The target was a bacterial four helix bundle protein.

Target sequence: MKTFRTFRLASKFYKLCRALPLKGTMRDQLLRAASSIALNLAEGRGKSSLKDQRRFFHIALGSLRECQAIFILEELEESPAYKVLDSLGAHLYRLIQNMQ

Starting binder, a nanobody numbered sequentially along its chain: QVQLVESGGGLVQSGDSLRLSCTASGRIFSNADLGWYRQAPGKRRELVADIIIVDVIYYADSVKGRFTISRDNTKDTVYLQMNSLKPEDTAVYYCNAYRDTTGADYWGKGTQVTVSS

In silico complex, binder last:
């Protein structure tokens, strides 16, 4: 996990999300989606079959898109967290493409 | 064609410090993952330190507290400050840049670091 770049970005993103000035339901939704990215990356990395790995990485991608939507709705696109989310998206996309 | 050029290697005594530099011939570092790898004779190339974005930094356990990676995007340069050097740090050190938007992976030719006891 320490050398898994995509996971390290997901971990950083989650920590930045915890520090955002969001409250209530939207904060809970964001933290759930953000943690889902990291947890599904970790689970997919541990799978032996390509099919299982792809399944978990696609779940992570869905959670990433949910985070992007929340950032747009909350107008947080200029935040440091969004820059990390963008890089995380690029890395996750490459991870999935390299499995084709 | 983009080239990465390492400098700052050499022969030093145990306990000495060295600072490695790596400069790109183009503007590729601002959106790149930057890293230092090393390869000792008969061993596989190993990641020593990297810096992904802003301040997402990793150090190998063998160098934590002794080595510091940093970047200067205005000069397209990445540094590795190596303090308290040990003979087991002897290796060829390679600079690496990976651009996540294109998948492009760039490597330098390496610089030798030799630490005598």
């Amino acid at each position: 996990m320490k050398t898994f770049r995509t996971f390290r970005l997901a971990s950083k993103f989650y920590k930045l999300c915890r520090a955002l000035p969001l409250k209530g339901t939207m904060r809970d939704q964001l933290l759930r989606a953000a943690s889902s990215i990291a947890l599904n990356l970790a689970e997919g990395r541990g799978k032996s079959s390509l099919k299982d790995q792809r399944r978990f990485f696609h779940i992570a991608l869905g959670s990433l898109r949910e985070c992007q939507a929340i950032f747009i709705l909350e107008e947080l696109e200029e935040s440091p967290a969004y820059k990390v989310l963008d890089s995380l998206g690029a890395h996750l996309y490459r991870l999935i493409q390299n499995m084709q | 064609q983009v080239q990465l050029v390492e400098s700052g290697g050499g022969l030093v005594q145990s306990g000495d410090s060295l600072r490695l530099s790596c400069t790109a011939s183009g503007r590729i570092f601002s959106n790149a993952d930057l890293g230092w790898y090393r390869q000792a004779p008969g061993k596989r190339r190993e990641l020593v330190a990297d810096i992904i974005i802003v301040d997402v930094i990793y150090y190998a356990d063998s160098v934590k507290g002794r080595f510091t990676i940093s970047r200067d995007n205005t000069k397209d340069t990445v540094y590795l400050q190596m303090n308290s050097l040990k003979p087991e740090d002897t290796a060829v050190y390679y600079c690496n840049a990976y651009r996540d938007t294109t998948g492009a992976d760039y490597w330098g030719k390496g610089t030798q670091v030799t630490v005598s006891s």

All structures and binding changes described here were predicted by a computational model, and none was measured.

## Step 1: Y58I

Y58, in the binder's CDR2, lay against target residues K2, T3 and R8. Once Y58I was made, the binder was predicted to grip the target more loosely than the starting design, which remained the reference. The variant could not be placed confidently on the target. A branched aliphatic side chain probably could not reproduce the way tyrosine's flat, polar-tipped ring met these residues.

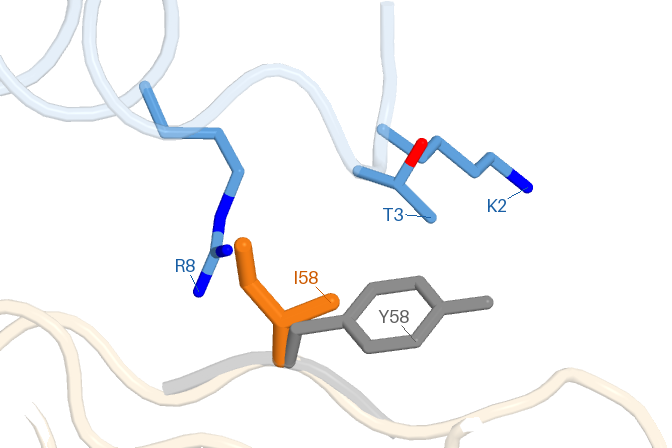
Y58I laid onto the earlier design's pose near target K2, T3 and R8, with the old side chain gray, the new one orange and target residues blue. Each close-up shows one of several predicted models, with close polar atoms joined by dashes; the discussion ignores those that don't recur across predictions.

## Step 2: Y58W

The same tyrosine, with its contacts to target K2, T3 and R8, was next changed to tryptophan. Introducing Y58W gave looser predicted binding, and the reference was kept. No reliable pose emerged. Aromatic character alone was evidently not enough, perhaps because the site suited tyrosine's particular size or its hydroxyl.

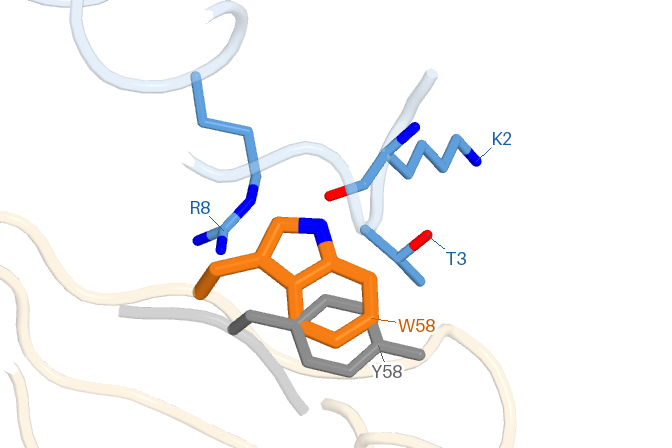
Y58W beside target K2, T3 and R8.

## Step 3: G103K

G103, in the binder's CDR3, only grazed target R94. The G103K variant was predicted to bind less tightly than the reference and was set aside. Its position on the target was uncertain. Lysine may have brought an unwelcome positive charge near the arginine, or the loop may have needed glycine's backbone freedom.

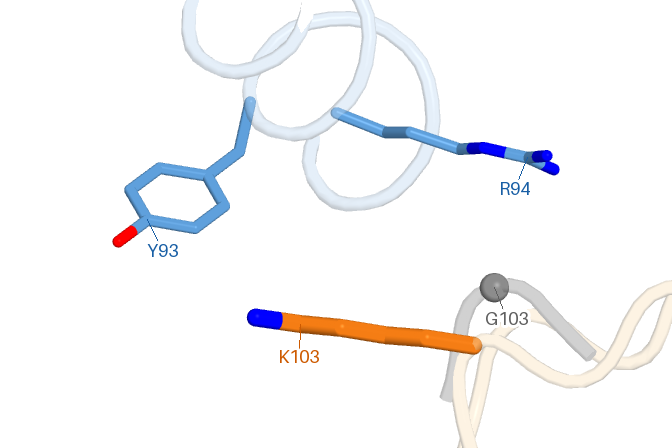
G103K with target Y93 and R94.

## Step 4: V54F

V54, in the binder's CDR2, had no consistent contact with the target. With V54F in place, the binder was expected to grip far more tightly, and this variant became the reference.

The phenylalanine nestled against target L9, K12, K83, V84 and S87. Leucine, valine and the hydrocarbon stems of lysines can together make a nonpolar seat, and the ring probably covered a helical surface that valine had been too short to reach. Other contacts shifted too: binder I53 now met target L9, binder Y37 met target M1, and binder D33 rested against target R5 but lost its salt bridge to it.

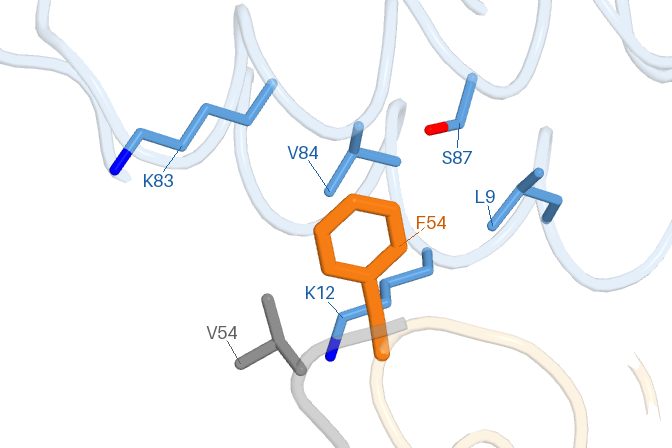
V54F among target L9, K12, K83, V84 and S87.

## Step 5: V56A

In the new reference, V56 of the binder's CDR2 lightly brushed target R8 and K12. Introducing V56A led to much looser predicted binding, so valine stayed. The model found no convincing arrangement for the complex. Such faint contacts hardly explained so large a loss, although the branched valine may have helped hold CDR2 in shape.

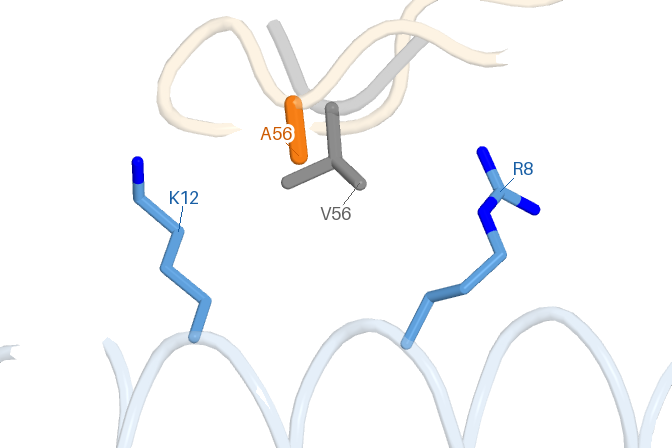
V56A near target R8 and K12.

## Step 6: F54Y

The binder's F54 sat against target L9, K12, K83, V84 and S87. The complex with the F54Y variant was computed to be far weaker than the reference, which kept its phenylalanine. No pose could be trusted. The only addition was a hydroxyl, which suggested that the tip of the ring lacked either the room or a hydrogen-bonding partner for a polar group.

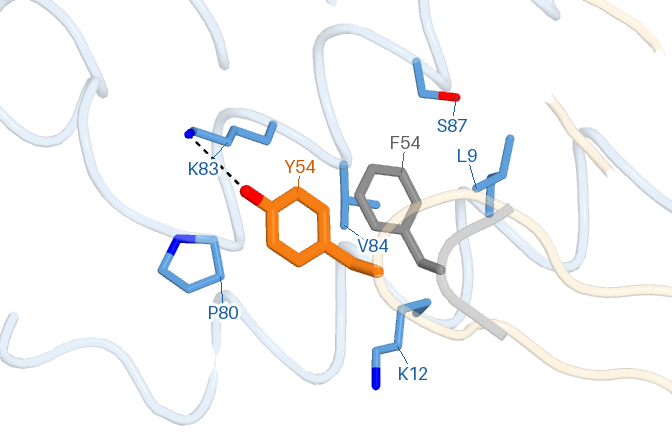
F54Y among target L9, K12, P80, K83, V84 and S87.

## Step 7: Y58M

The binder's Y58 now leaned on target F4 and R8. Once Y58M was made, the predicted grip was far looser, and the mutation was dropped. The binding geometry was left unresolved. Flexible methionine presumably made a poor substitute for a rigid ring beside an arginine. With branched, larger aromatic and linear replacements all disfavored, the position appeared to call for tyrosine itself.

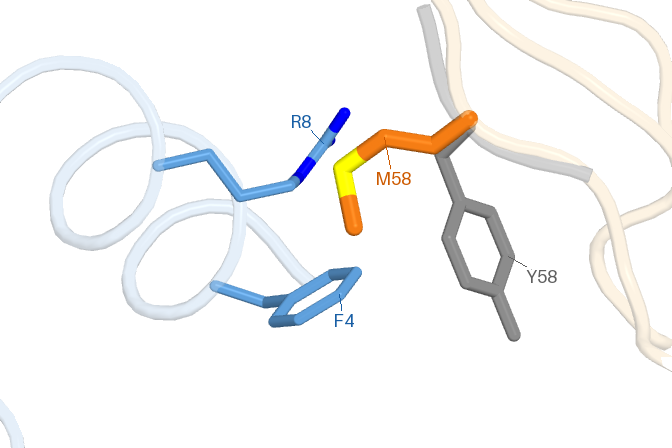
Y58M laid onto the earlier design's pose, with target F4 and R8.

## Step 8: I52N

I52, in the binder's CDR2, pressed against target R5. Introducing I52N loosened predicted binding greatly, and the reference stood. The variant had no well-defined pose. Although arginine is charged at its tip, its stem offers a nonpolar surface, and the shorter, polar asparagine probably could not cover it as isoleucine had.

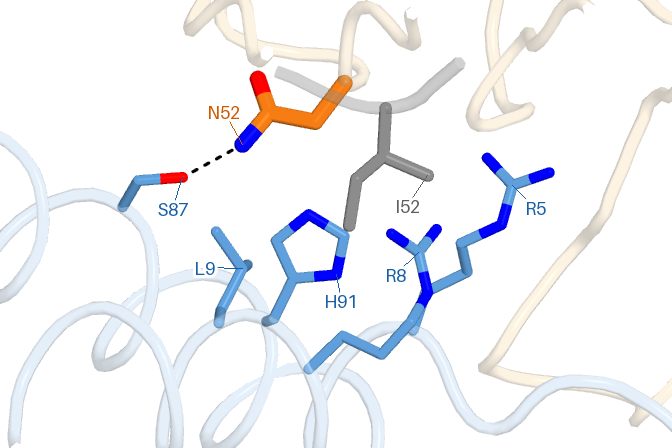
I52N with target R5, R8, L9, S87 and H91.

## Step 9: T102I

T102, in the binder's CDR3, made only glancing contact with target R94 in the reference. The T102I variant was predicted to bind less tightly and was not carried forward. Isoleucine touched R94 just as lightly, so the contacts did not account for the loss. A larger hydrophobic group may simply have been left exposed, with nothing new to cover.

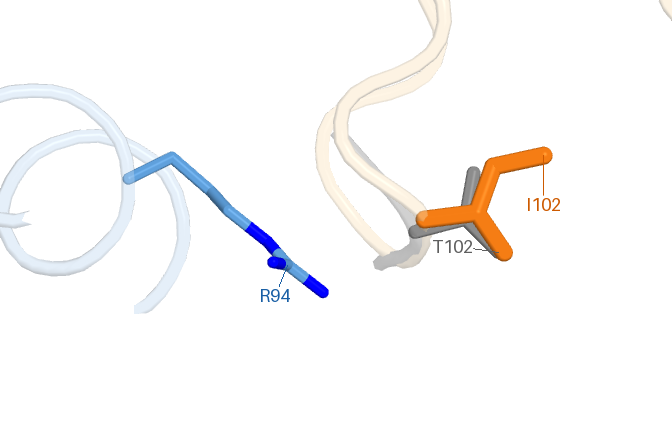
T102I beside target R94.

## Step 10: G35P

G35, in the binder's CDR1, was just within reach of target R5. Once G35P was made, the binder was expected to hold the target far more loosely, so glycine was retained. The model could not settle on a placement. Proline adds bulk, restricts the backbone and removes an amide hydrogen, any of which could have disturbed a site that had no side chain before.

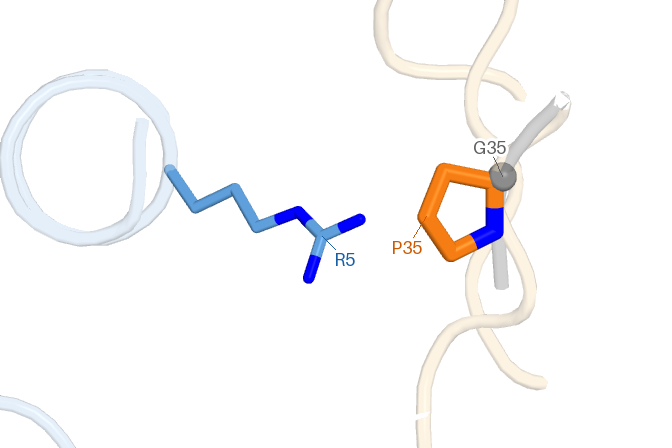
G35P laid onto the earlier design's pose, near target R5.

## Step 11: I57A

I57, in the binder's CDR2, had only a marginal contact with target R8. Introducing I57A produced much looser predicted binding and left the reference unchanged. The resulting pose was unreliable. The lost contact seemed too small to be the cause, and isoleucine may instead have supported the strand between the binder's V56 and Y58.

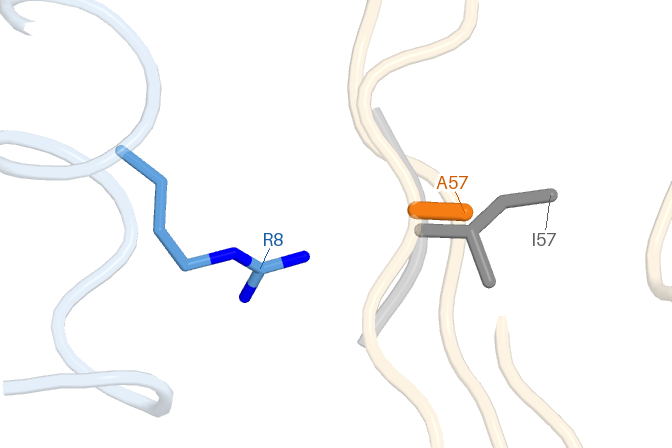
I57A near target R8.

## Step 12: I52T

The binder's I52, still resting on target R5, was next changed to threonine. The complex with the I52T variant was predicted to be far weaker than the reference, and isoleucine stayed. No dependable pose was obtained. Threonine kept the branch near the backbone but, like asparagine, was shorter and more polar, so branching alone apparently could not preserve the fit.

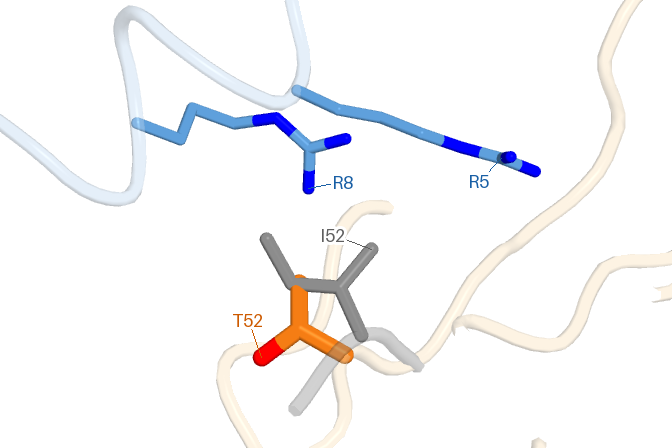
I52T laid onto the earlier design's pose, with target R5 and R8.

## Step 13: G35W

The binder's G35, at the fringe of target R5, was this time given a large aromatic side chain. With G35W in place, the computed grip was far looser, and the variant was discarded. Its docking was uncertain. Taken with the proline result, this suggested that the position tolerated little added bulk, perhaps because target R5 needed the space.

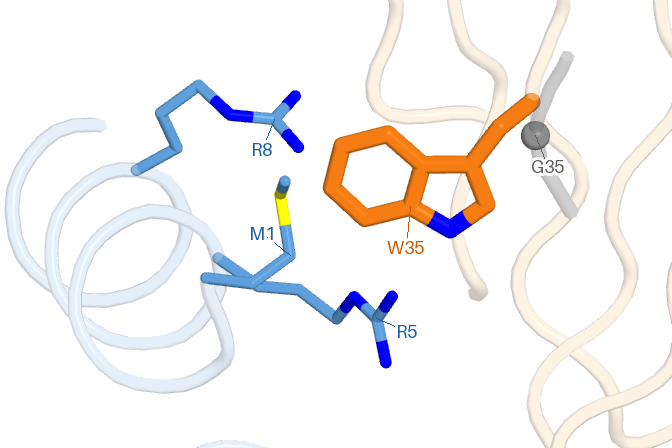
G35W with target M1, R5 and R8.

## Step 14: T101R

T101, in the binder's CDR3, formed a backbone hydrogen bond with target R94. Introducing T101R gave tighter predicted binding, and the variant, which also carried V54F, became the reference.

The arginine kept that backbone bond and added a salt bridge to target D86, a hydrogen bond to S87 and packing against A90. Binder Y37 lost its contact with target M1. The long side chain probably helped by stretching along the helix to an acidic residue on an otherwise largely basic face.

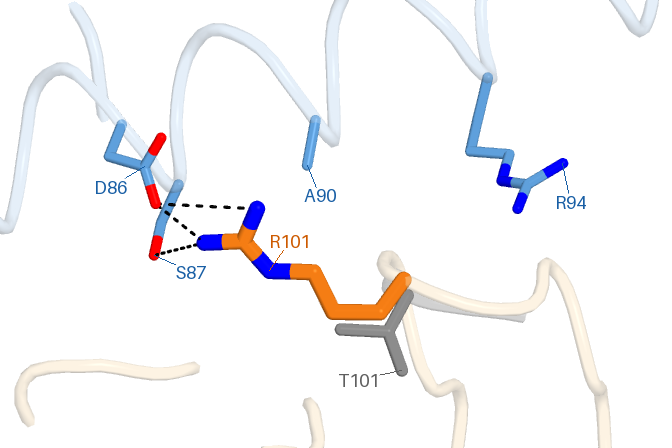
T101R with target D86, S87, A90 and R94.

## Step 15: Y98W

Y98, in the binder's CDR3, only skimmed target R5 and R94. The Y98W variant was predicted to bind more tightly than the reference and took its place, keeping V54F and T101R.

Tryptophan lay against target H91 and R94, while binder R101 gave up its hydrogen bond to target S87. Histidine and arginine both end in flat groups that pair well with aromatic rings, and the broader indole likely closed a gap that tyrosine had left.

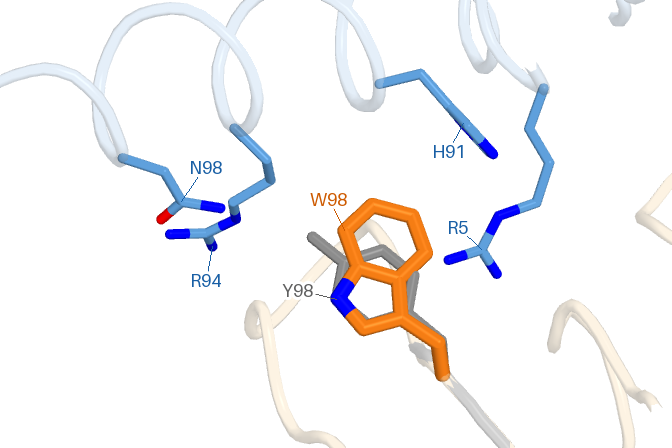
Y98W with target R5, H91, R94 and N98.

## Step 16: I52V

In this reference, the binder's I52 was in contact with target R5, R8 and L9. Once I52V was made, the binder was predicted to grip far more loosely, and the mutation was rejected. Valine still reached R5 but no longer R8 or L9. Since it was nonpolar and only one carbon smaller, the result suggested that isoleucine's full reach mattered, a reach that asparagine and threonine had probably also lacked.

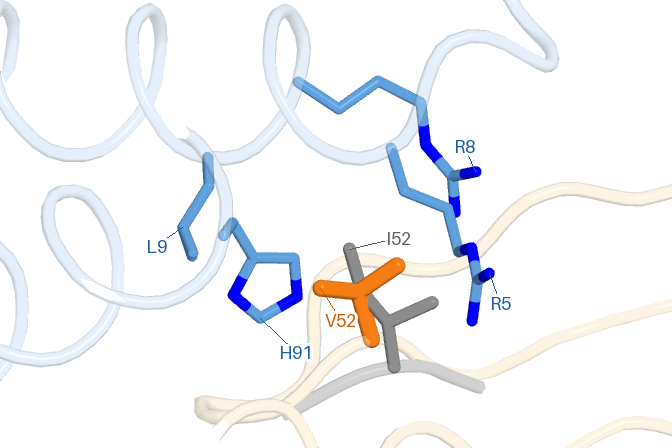
I52V with target R5, R8, L9 and H91.

## Step 17: D50R

D50, in the binder's CDR2, formed a salt bridge with target R8. Introducing D50R made predicted binding far looser, so the aspartate was kept. No credible pose was found. Reversing the charge removed the partner for R8 and probably forced a bulky cation toward target R5 and R8, both positive themselves.

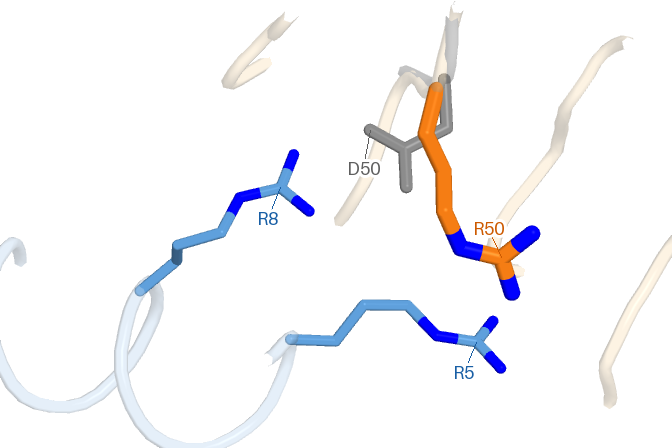
D50R laid onto the earlier design's pose, with target R5 and R8.

## The final design and what the target favored

The best design combined V54F, Y98W and T101R. It was predicted to bind far more tightly than the starting nanobody, and its interface was modelled with confidence.

Final sequence: QVQLVESGGGLVQSGDSLRLSCTASGRIFSNADLGWYRQAPGKRRELVADIIIFDVIYYADSVKGRFTISRDNTKDTVYLQMNSLKPEDTAVYYCNAWRDRTGADYWGKGTQVTVSS

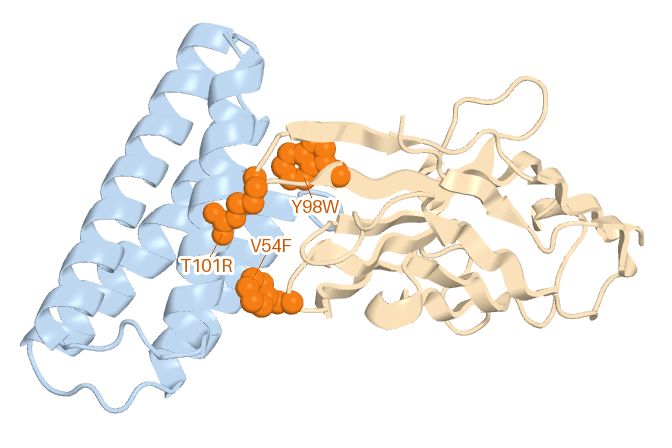
The whole final complex, with the target pale blue, the binder pale orange and the side chains that differ from the start as orange spheres.

The predictions favored acidic binder residues opposite the target's basic N-terminal region. In the final model, binder D33 again formed a salt bridge with target R5, binder D50 paired with target R8, and binder D61 with target K2. Of these, only D50 was tested, and only by charge reversal.

In CDR2, the predictions favored closely fitted, mostly nonpolar side chains: isoleucine at 52 against target R5, R8 and L9, phenylalanine at 54 against target K12, K83, V84 and S87, and tyrosine at 58 by target K2 and T3. In CDR3, they favored a broad tryptophan at 98 against target H91 and R94 and a long, positive arginine at 101 reaching target D86. Between these, the unmutated binder D100 hydrogen-bonded to target H91 and, through the backbone, to R94.

The changes to avoid, by these predictions, were shorter or polar residues at binder position 52, a hydroxyl on the ring at 54, the tested replacements for Y58, and positive charge at 50 or 103. Trimming V56 or I57 to alanine, putting proline or tryptophan at 35, and placing isoleucine at 102 were also disfavored, so light contact did not mean that a position was free to change. Each predicted gain came from a larger side chain that reached more of the target's helical surface with chemistry to match.